Reading a minibinder interface, swap by swap

The binder covers a mostly helical surface of a nucleotidyltransferase substrate binding protein from Piscirickettsia salmonis, where two exposed phenylalanines lie among acidic and basic side chains. It is a 78-residue minibinder that meets this surface with its second and third helices.

Target sequence: MTQNQNRPRWVESLENYSKALDSLNKVVELSQQKTLSEFERDSLIKRFEFTYEEAVKTLTRYLEYEGHHDLKGSRTAFRRGVKINLLTDGQDWMDMIECRNAGAHNYSDVKAEKISEKVLNTFYPMLVDFKKKLSDLMEDKG

Starting binder: EPITPEEKRRVLREAGEFLKEAVKEYREAKAKNPPPGPEAKKIYNRLFRKLQKLAKENNLSRIQVFDYLELFVSVIQQ

This is the structural model for those sequences.
Amino acid sequence: MTQNQNRPRWVESLENYSKALDSLNKVVELSQQKTLSEFERDSLIKRFEFTYEEAVKTLTRYLEYEGHHDLKGSRTAFRRGVKINLLTDGQDWMDMIECRNAGAHNYSDVKAEKISEKVLNTFYPMLVDFKKKLSDLMEDKG
Amino acid sequence: EPITPEEKRRVLREAGEFLKEAVKEYREAKAKNPPPGPEAKKIYNRLFRKLQKLAKENNLSRIQVFDYLELFVSVIQQ
């Protein structure tokens, strides 16, 4: 209780982001052992969507903690994160928004396969890197 | 805001009912059109949305939703 009151909200959100990323990692690791079945691919996409939501929440809370206010929507938060060198490859983050939205309406096997490939090859490493950067900021190397 | 143990038990029972209904729907689809690939995907996605809503409405971790989805897949893949 007291520990939670003393911690910035972005740190609490980072814990949830980390748990979501661990959940996503389980399917990523499975993909390294076998070709994912249709259901495993859909699970990958759903876990990516959840992890994305937690990452956006954490980013927004971090930016607010650092004095950036009136962040309206994920695109604005991502642009600010790139501007302050918290995020790299701004276009890839914009592509992630598009893929997350596509996953929410996904019933095509071809579309799901393309989204899962982007998740495995591009978005998952980006989410791992972002979580690592936030973890480093929390630990403070001082 | 955590829920009471009694509320949690009720929520988990409701999640189990969603799973049982999804398995029944799958079996019906399989009986009509084996293999029921497209219908199985629709059933899976509906189960996911119901479980996710249930977890959100009761302030439960959404990580547990994936446990129920894996159980559904396990049952239908035999």
């Amino acid at each position: 209780m007291t520990q939670n009151q003393n911690r910035p909200r972005w740190v609490e959100s980072l814990e949830n982001y980390s748990k979501a990323l661990d959940s996503l990692n389980k399917v990523v690791e499975l993909s390294q052992q076998k070709t994912l079945s249709e259901f495993e691919r859909d699970s990958l996409i759903k876990r990516f969507e959840f992890t994305y939501e937690e990452a956006v929440k954490t980013l927004t809370r971090y930016l607010e903690y650092e004095g950036h206010h009136d962040l309206k929507g994920s695109r604005t938060a991502f642009r600010r994160g790139v501007k302050i060198n918290l995020l790299t490859d701004g276009q890839d983050w914009m592509d992630m928004i598009e893929c997350r939205n596509a996953g929410a309406h996904n019933y095509s096997d071809v579309k799901a396969e393309k989204i899962s490939e982007k998740v495995l090859n591009t978005f998952y490493p980006m989410l791992v890197d972002f979580k690592k950067k936030l973890s480093d900021l929390m630990e403070d190397k001082g | 805001e955590p829920i009471t143990p009694e509320e949690k038990r009720r929520v988990l029972r409701e999640a189990g009912e969603f799973l049982k209904e999804a398995v029944k729907e799958y079996r019906e689809a399989k009986a009509k059109n084996p293999p029921p690939g497209p219908e199985a995907k629709k059933i899976y996605n509906r189960l996911f949305r119901k479980l996710q809503k249930l977890a959100k409405e009761n302030n439960l971790s959404r990580i547990q939703v994936f446990d129920y989805l894996e159980l559904f897949v396990s049952v239908i893949q035999q």

All structures and binding effects here come from computer modelling, and none is measured. Each step makes its swaps in the running best, initially the starting binder, and is compared with it.

The first step, K41R with Q77E, is predicted to make the binder more potent. On helix 2, binder K41 forms salt bridges with target E38 and D109. Arginine bridges target D42 and D109 instead, packs on Y107 and hydrogen bonds to its backbone, despite lying near the target's own R41. Binder Q77 only grazes target S37, and E77 has no steady partner. Arginine's broad, hydrogen-bonding tip is a plausible source of the gain, though the swaps are not tested separately. Both carry forward.

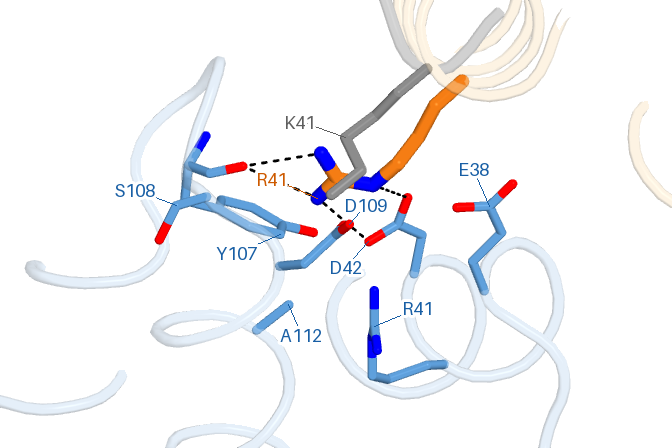
K41R near target E38, D42, Y107 and D109, with the old side chain gray, the new one orange and target residues blue. These views use one predicted model apiece and draw its polar contacts as dashes; some don't hold up in repeat predictions, and the text doesn't count them.

Next come F48L and R62Q, and the predicted call is a large loss of binding. Binder F48 rests on target K46, while binder R62, on helix 3, lies against target F50 and pairs with E53. The swaps remove a ring and a positive charge, and the model finds no reliable placement for the variant, so there are no new contacts to read.

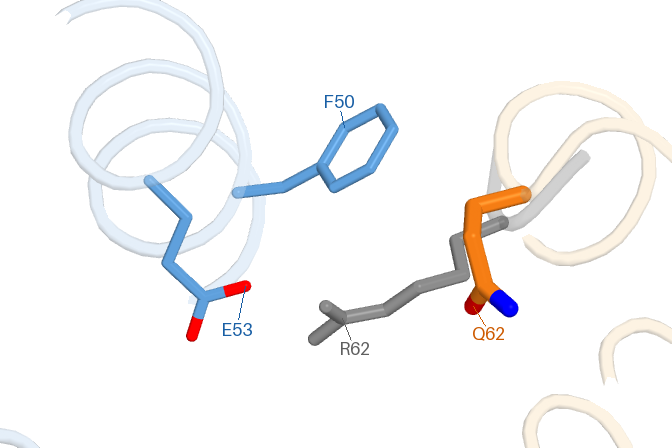
R62Q beside target F50 and E53.

Following F48E and F66A, predicted affinity decreases. Binder E48 turns the packing on target K46 into a salt bridge. Binder F66 covers target K46, R47 and F50, whereas alanine keeps only the last two, with a backbone hydrogen bond to R47. The binder shifts, and its R41 loses target D109 while gaining E38. The new charge pairs apparently do not make up for the two missing rings.

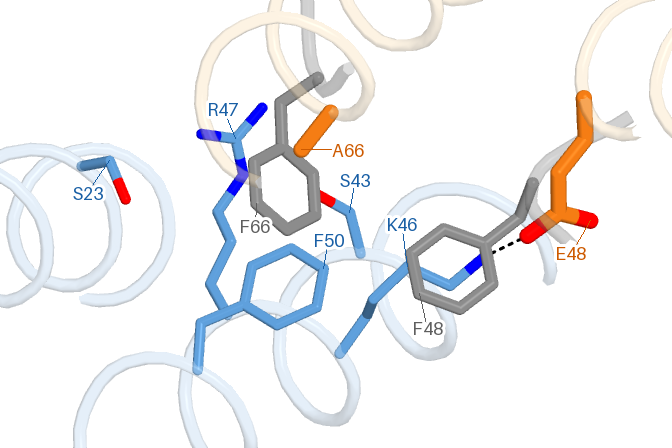
F66A and F48E with target K46, R47 and F50.

For R41Y with R62E, the computed effect is unfavorable. Binder Y41 packs and hydrogen bonds with target D42, but gives up arginine's salt bridges and its hold on Y107. Binder E62 still touches target F50, yet now faces E53 with a like charge. Both sites are acidic, so losing either positive charge could be costly.

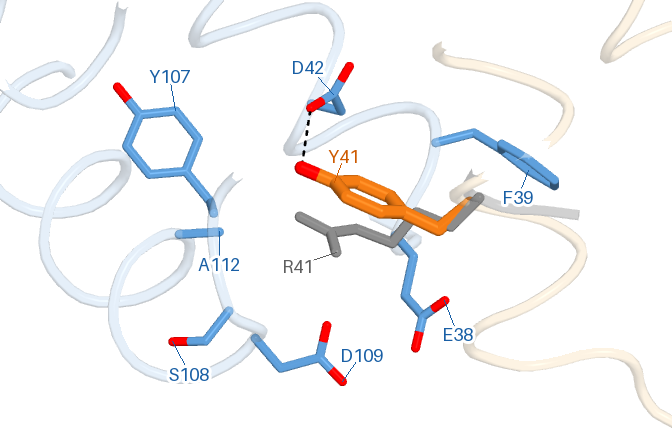
R41Y near target D42, Y107 and D109.

The binder bearing R62W and I63W is predicted to engage the target far less tightly. Binder W62 keeps target F50 but cannot form the salt bridge to E53. Binder I63 fits against target K19, A20 and F50, and tryptophan there loses A20. Bigger side chains evidently need not mean better packing.

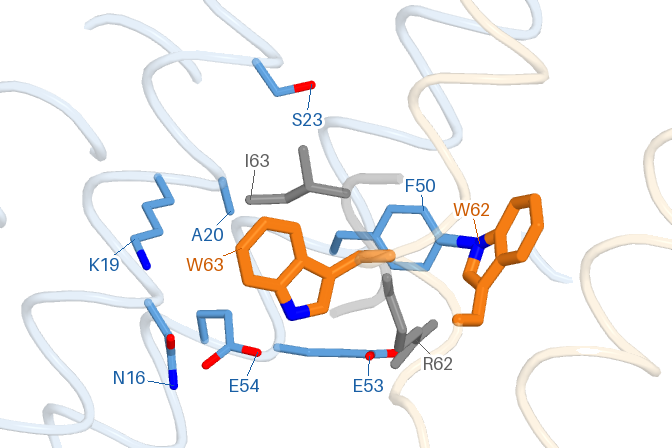
I63W and R62W with target K19, A20, F50 and E53.

As far as modelled binding goes, F66L with L69I is strongly detrimental. Leucine replaces the flat ring lying across target K46, R47 and F50, while binder L69 has no steady contact to lose. No dependable complex emerges. The ring is the more obvious suspect, but alanine at 66 does allow a docked model, so size alone is no explanation.

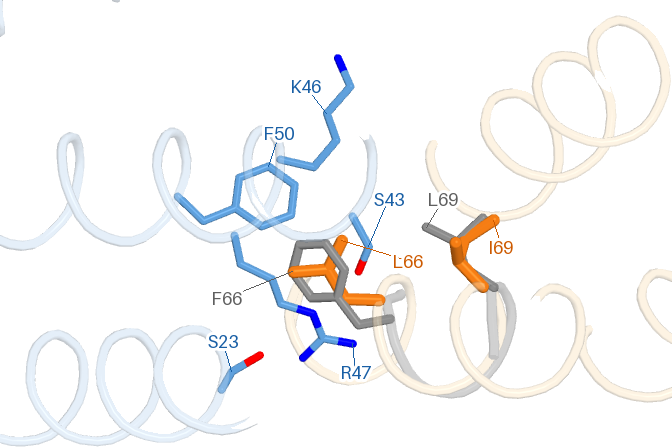
F66L and L69I near target K46, R47 and F50.

R41N with F66M is expected to leave the binder far less potent. Asparagine is short and neutral where binder R41 reaches target D42 and D109, and methionine is flexible where binder F66 offers a rigid face. The variant cannot be placed with confidence, and the two effects cannot be separated.

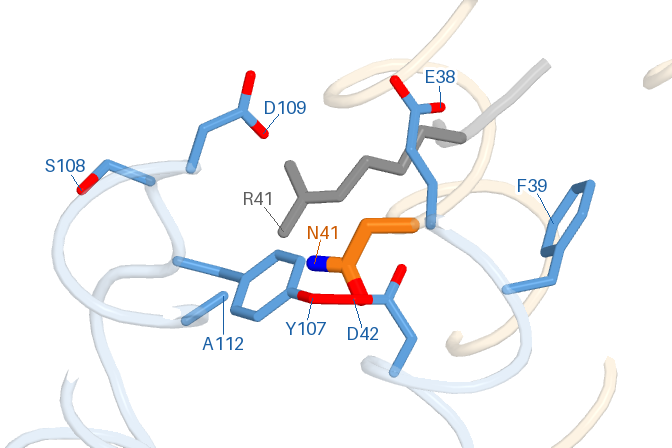
R41N near target D42, Y107 and D109.

The next step pairs R62Y with V73L, and the prediction is reduced binding. Binder Y62 stays on target F50, and binder L73 packs on target F39 as valine does. The visible loss is the salt bridge to target E53, which suggests that position 62 supplies useful charge as well as surface.

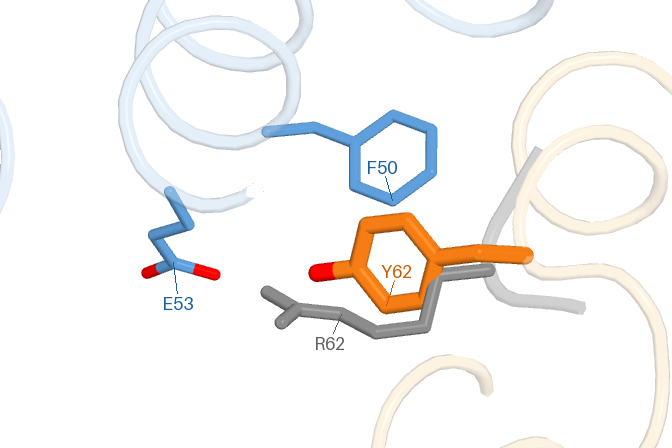
R62Y beside target F50 and E53.

After N45W and I63R, computed affinity falls sharply. Binder N45 hydrogen bonds to target K46, a job tryptophan is poorly equipped for. Arginine at 63 would bring a positive charge to the spot beside target K19 that isoleucine fills. These remain guesses, since the model settles on no clear arrangement.

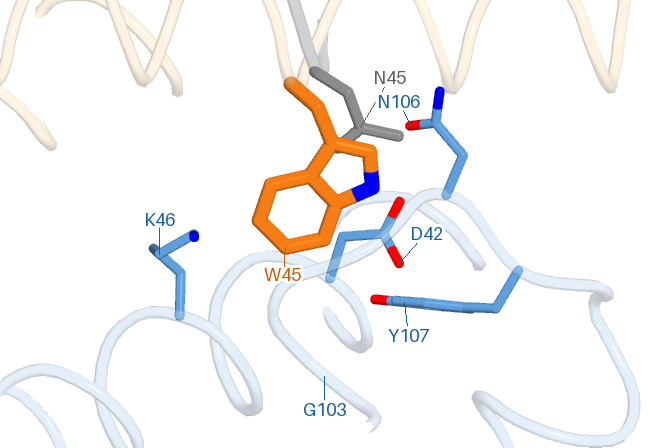
N45W near target D42, K46 and Y107.

The modelled effect of F66T with E70D is very unfavorable. Threonine removes the ring at binder position 66. Aspartate keeps the charge with which binder E70 pairs with target R47, but is one carbon shorter. Both swaps shorten the reach toward the same target residue, and the resulting complex is too uncertain to interpret.

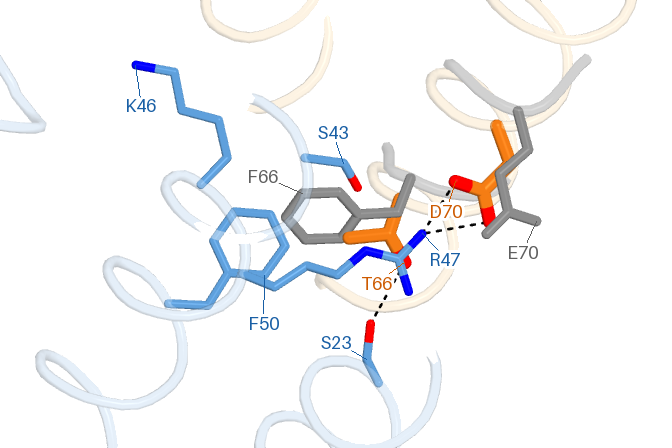
F66T and E70D near target K46, R47 and F50.

With A40Y and Y44A, the binder is predicted to hold the target much less tightly. Binder A40 sits against target F39, and binder Y44 packs on F39 and D42 while hydrogen bonding to the F39 backbone. Moving the ring one helical turn may both crowd position 40 and leave a gap at 44, though no trustworthy structure is available to check.

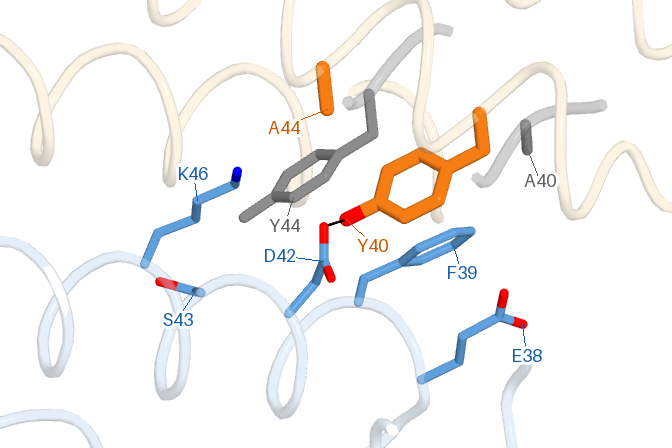
Y44A and A40Y around target F39 and D42.

For predicted binding, R41M with I63M is highly detrimental. Methionine has much of binder R41's length but no charge for target D42 and D109. At 63 it trades a compact, branched contact with target K19, A20 and F50 for a more mobile chain. The model again fails to dock the binder convincingly.

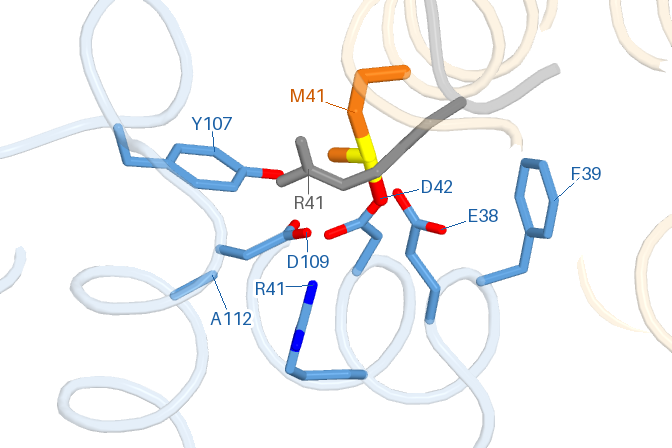
R41M near target D42, Y107 and D109.

F66Y with E70M is predicted to make the binder far more potent. Binder Y66 keeps a ring on target K46 and R47 and makes a backbone hydrogen bond to R47, though it leaves F50. Binder M70 gives up glutamate's salt bridge to R47 and packs on target E40 and S43. The binder shifts: its R41 moves onto target E38 and F39, dropping the D42 salt bridge and Y107 hydrogen bond, and its N45 lets go of target K46. The pair may allow a snugger seating, but neither swap can claim the gain alone. Both enter the running best.

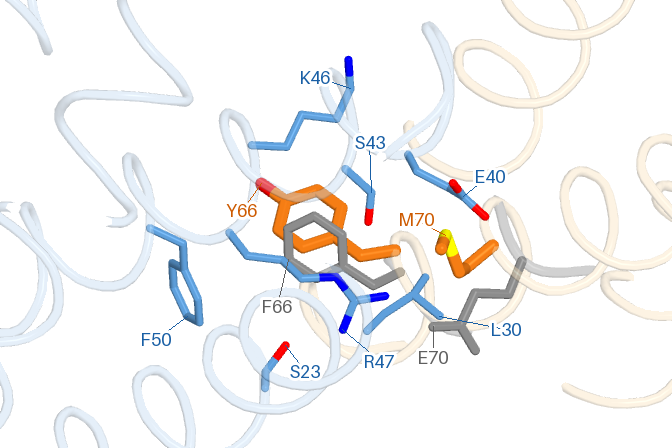
F66Y and E70M with target E40, S43, K46 and R47.

For R27L with R62E, the predicted call is much weaker binding. Binder position 27, on helix 1, has no steady target contact before or after. Binder E62 keeps target F50 but loses E53, and binder L69 slips off target K46. Charge reversal at 62 is the likelier cause, although an indirect effect from helix 1 is possible.

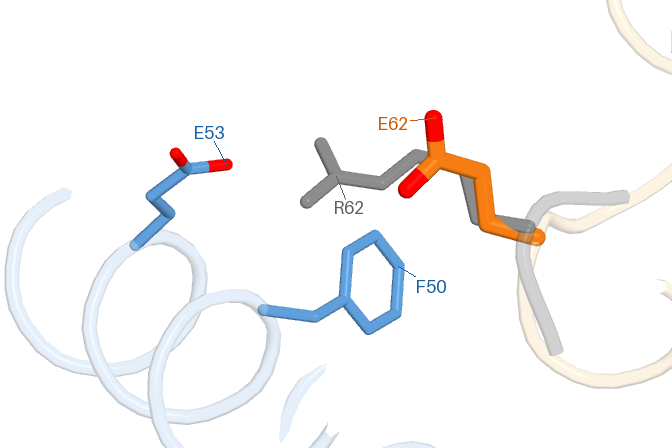
R62E beside target F50 and E53.

Following D67E and V73A, expected affinity drops. Binder E67 makes the same salt bridges to target K26 and R47 as aspartate, and binder A73 still touches target F39. Binder R41 even regains target D42, and binder F72 reaches F39. Alanine may cover that ring less fully, but the contacts do not really explain the result.

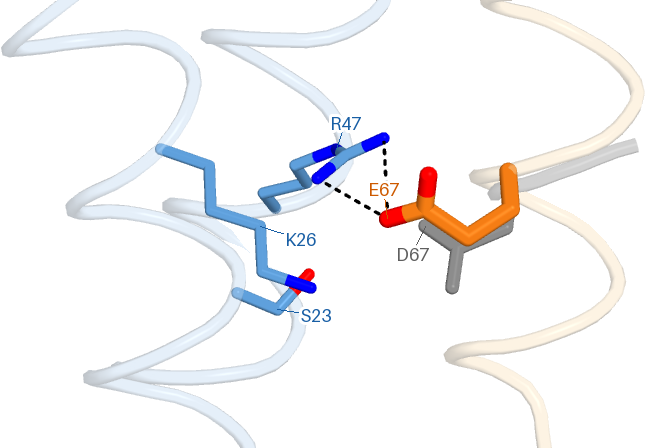
D67E near target S23, K26 and R47.

The computed effect of Y66W with V73S is strongly unfavorable. Binder W66 keeps tyrosine's contacts and adds target F50, while binder S73 only brushes target F39 and E40. Other contacts rearrange, with binder Y44 leaving target D42 and binder L69 leaving target K46. A small polar residue probably suits F39 poorly, and the larger ring may also disturb the fit.

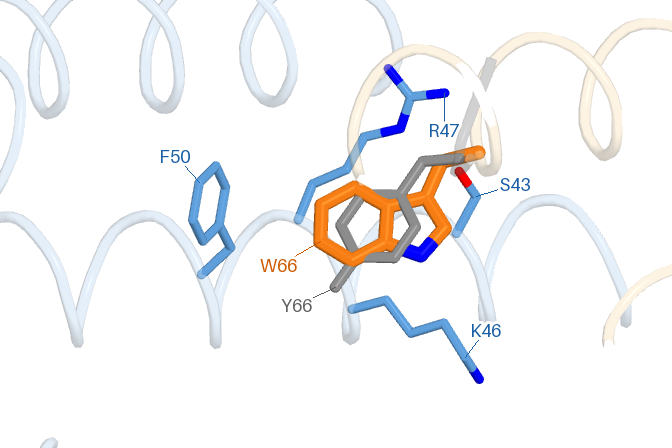
Y66W with target K46, R47 and F50.

The binder carrying I76K and E77Q is predicted to engage the target far less tightly. Binder I76 packs on target F39, and binder E77 now hydrogen bonds to target S37, despite the like charge of E40 nearby. The variant has no reliable docked structure. Since the starting binder docks with glutamine at 77, suspicion falls on lysine replacing a hydrophobic contact.

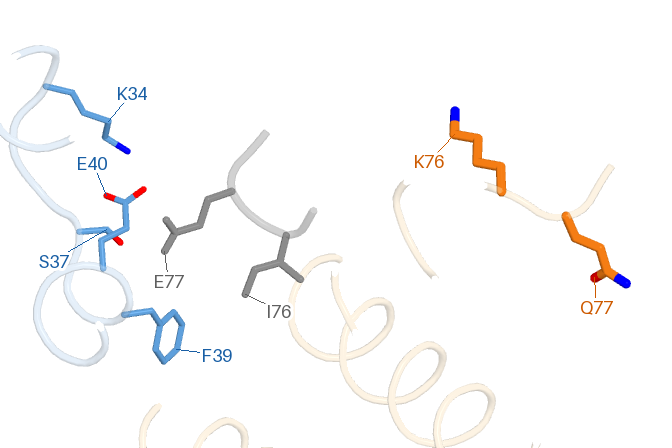
E77Q and I76K, laid onto the running best's pose, near target K34, S37, F39 and E40.

The best design overall carries K41R, F66Y, E70M and Q77E. Its interface is modelled with confidence, and it is predicted to bind far better than the starting binder.

Final binder: EPITPEEKRRVLREAGEFLKEAVKEYREAKAKNPPPGPEARKIYNRLFRKLQKLAKENNLSRIQVYDYLMLFVSVIEQ

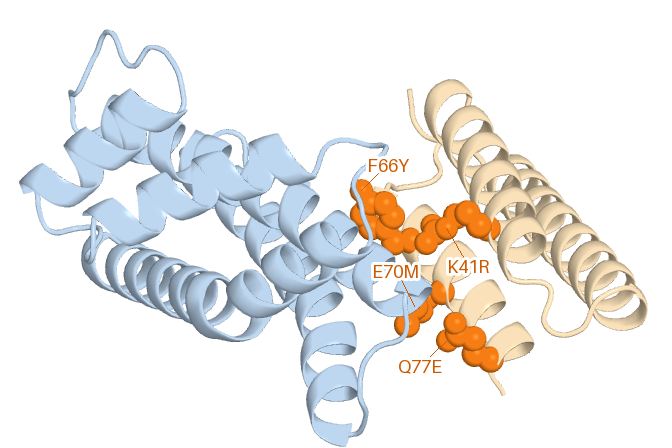
The final complex, with the target pale blue, the binder pale orange and side chains that differ from the start as orange spheres.

Because every step combines swaps, the lessons for single positions are inferences. The predictions favor a binder that surrounds target F39 with nonpolar surface, using a small A40, an aromatic Y44 and the aliphatic V73 and I76. Along target K46 and R47 they favor rings at binder 48 and 66, best of all tyrosine at 66 together with methionine at 70 against target E40 and S43. Target F50 is served by a compact isoleucine at binder 63 and by arginine at 62, which also pairs with target E53. Binder R41 meets the acidic patch around target E38, and binder D67 complements target K26 and R47.

The predictions disfavor removing either arginine, putting polar or charged residues at binder 73 and 76, replacing the ring at 66 with a nonaromatic side chain, and adding tryptophan simply for more surface.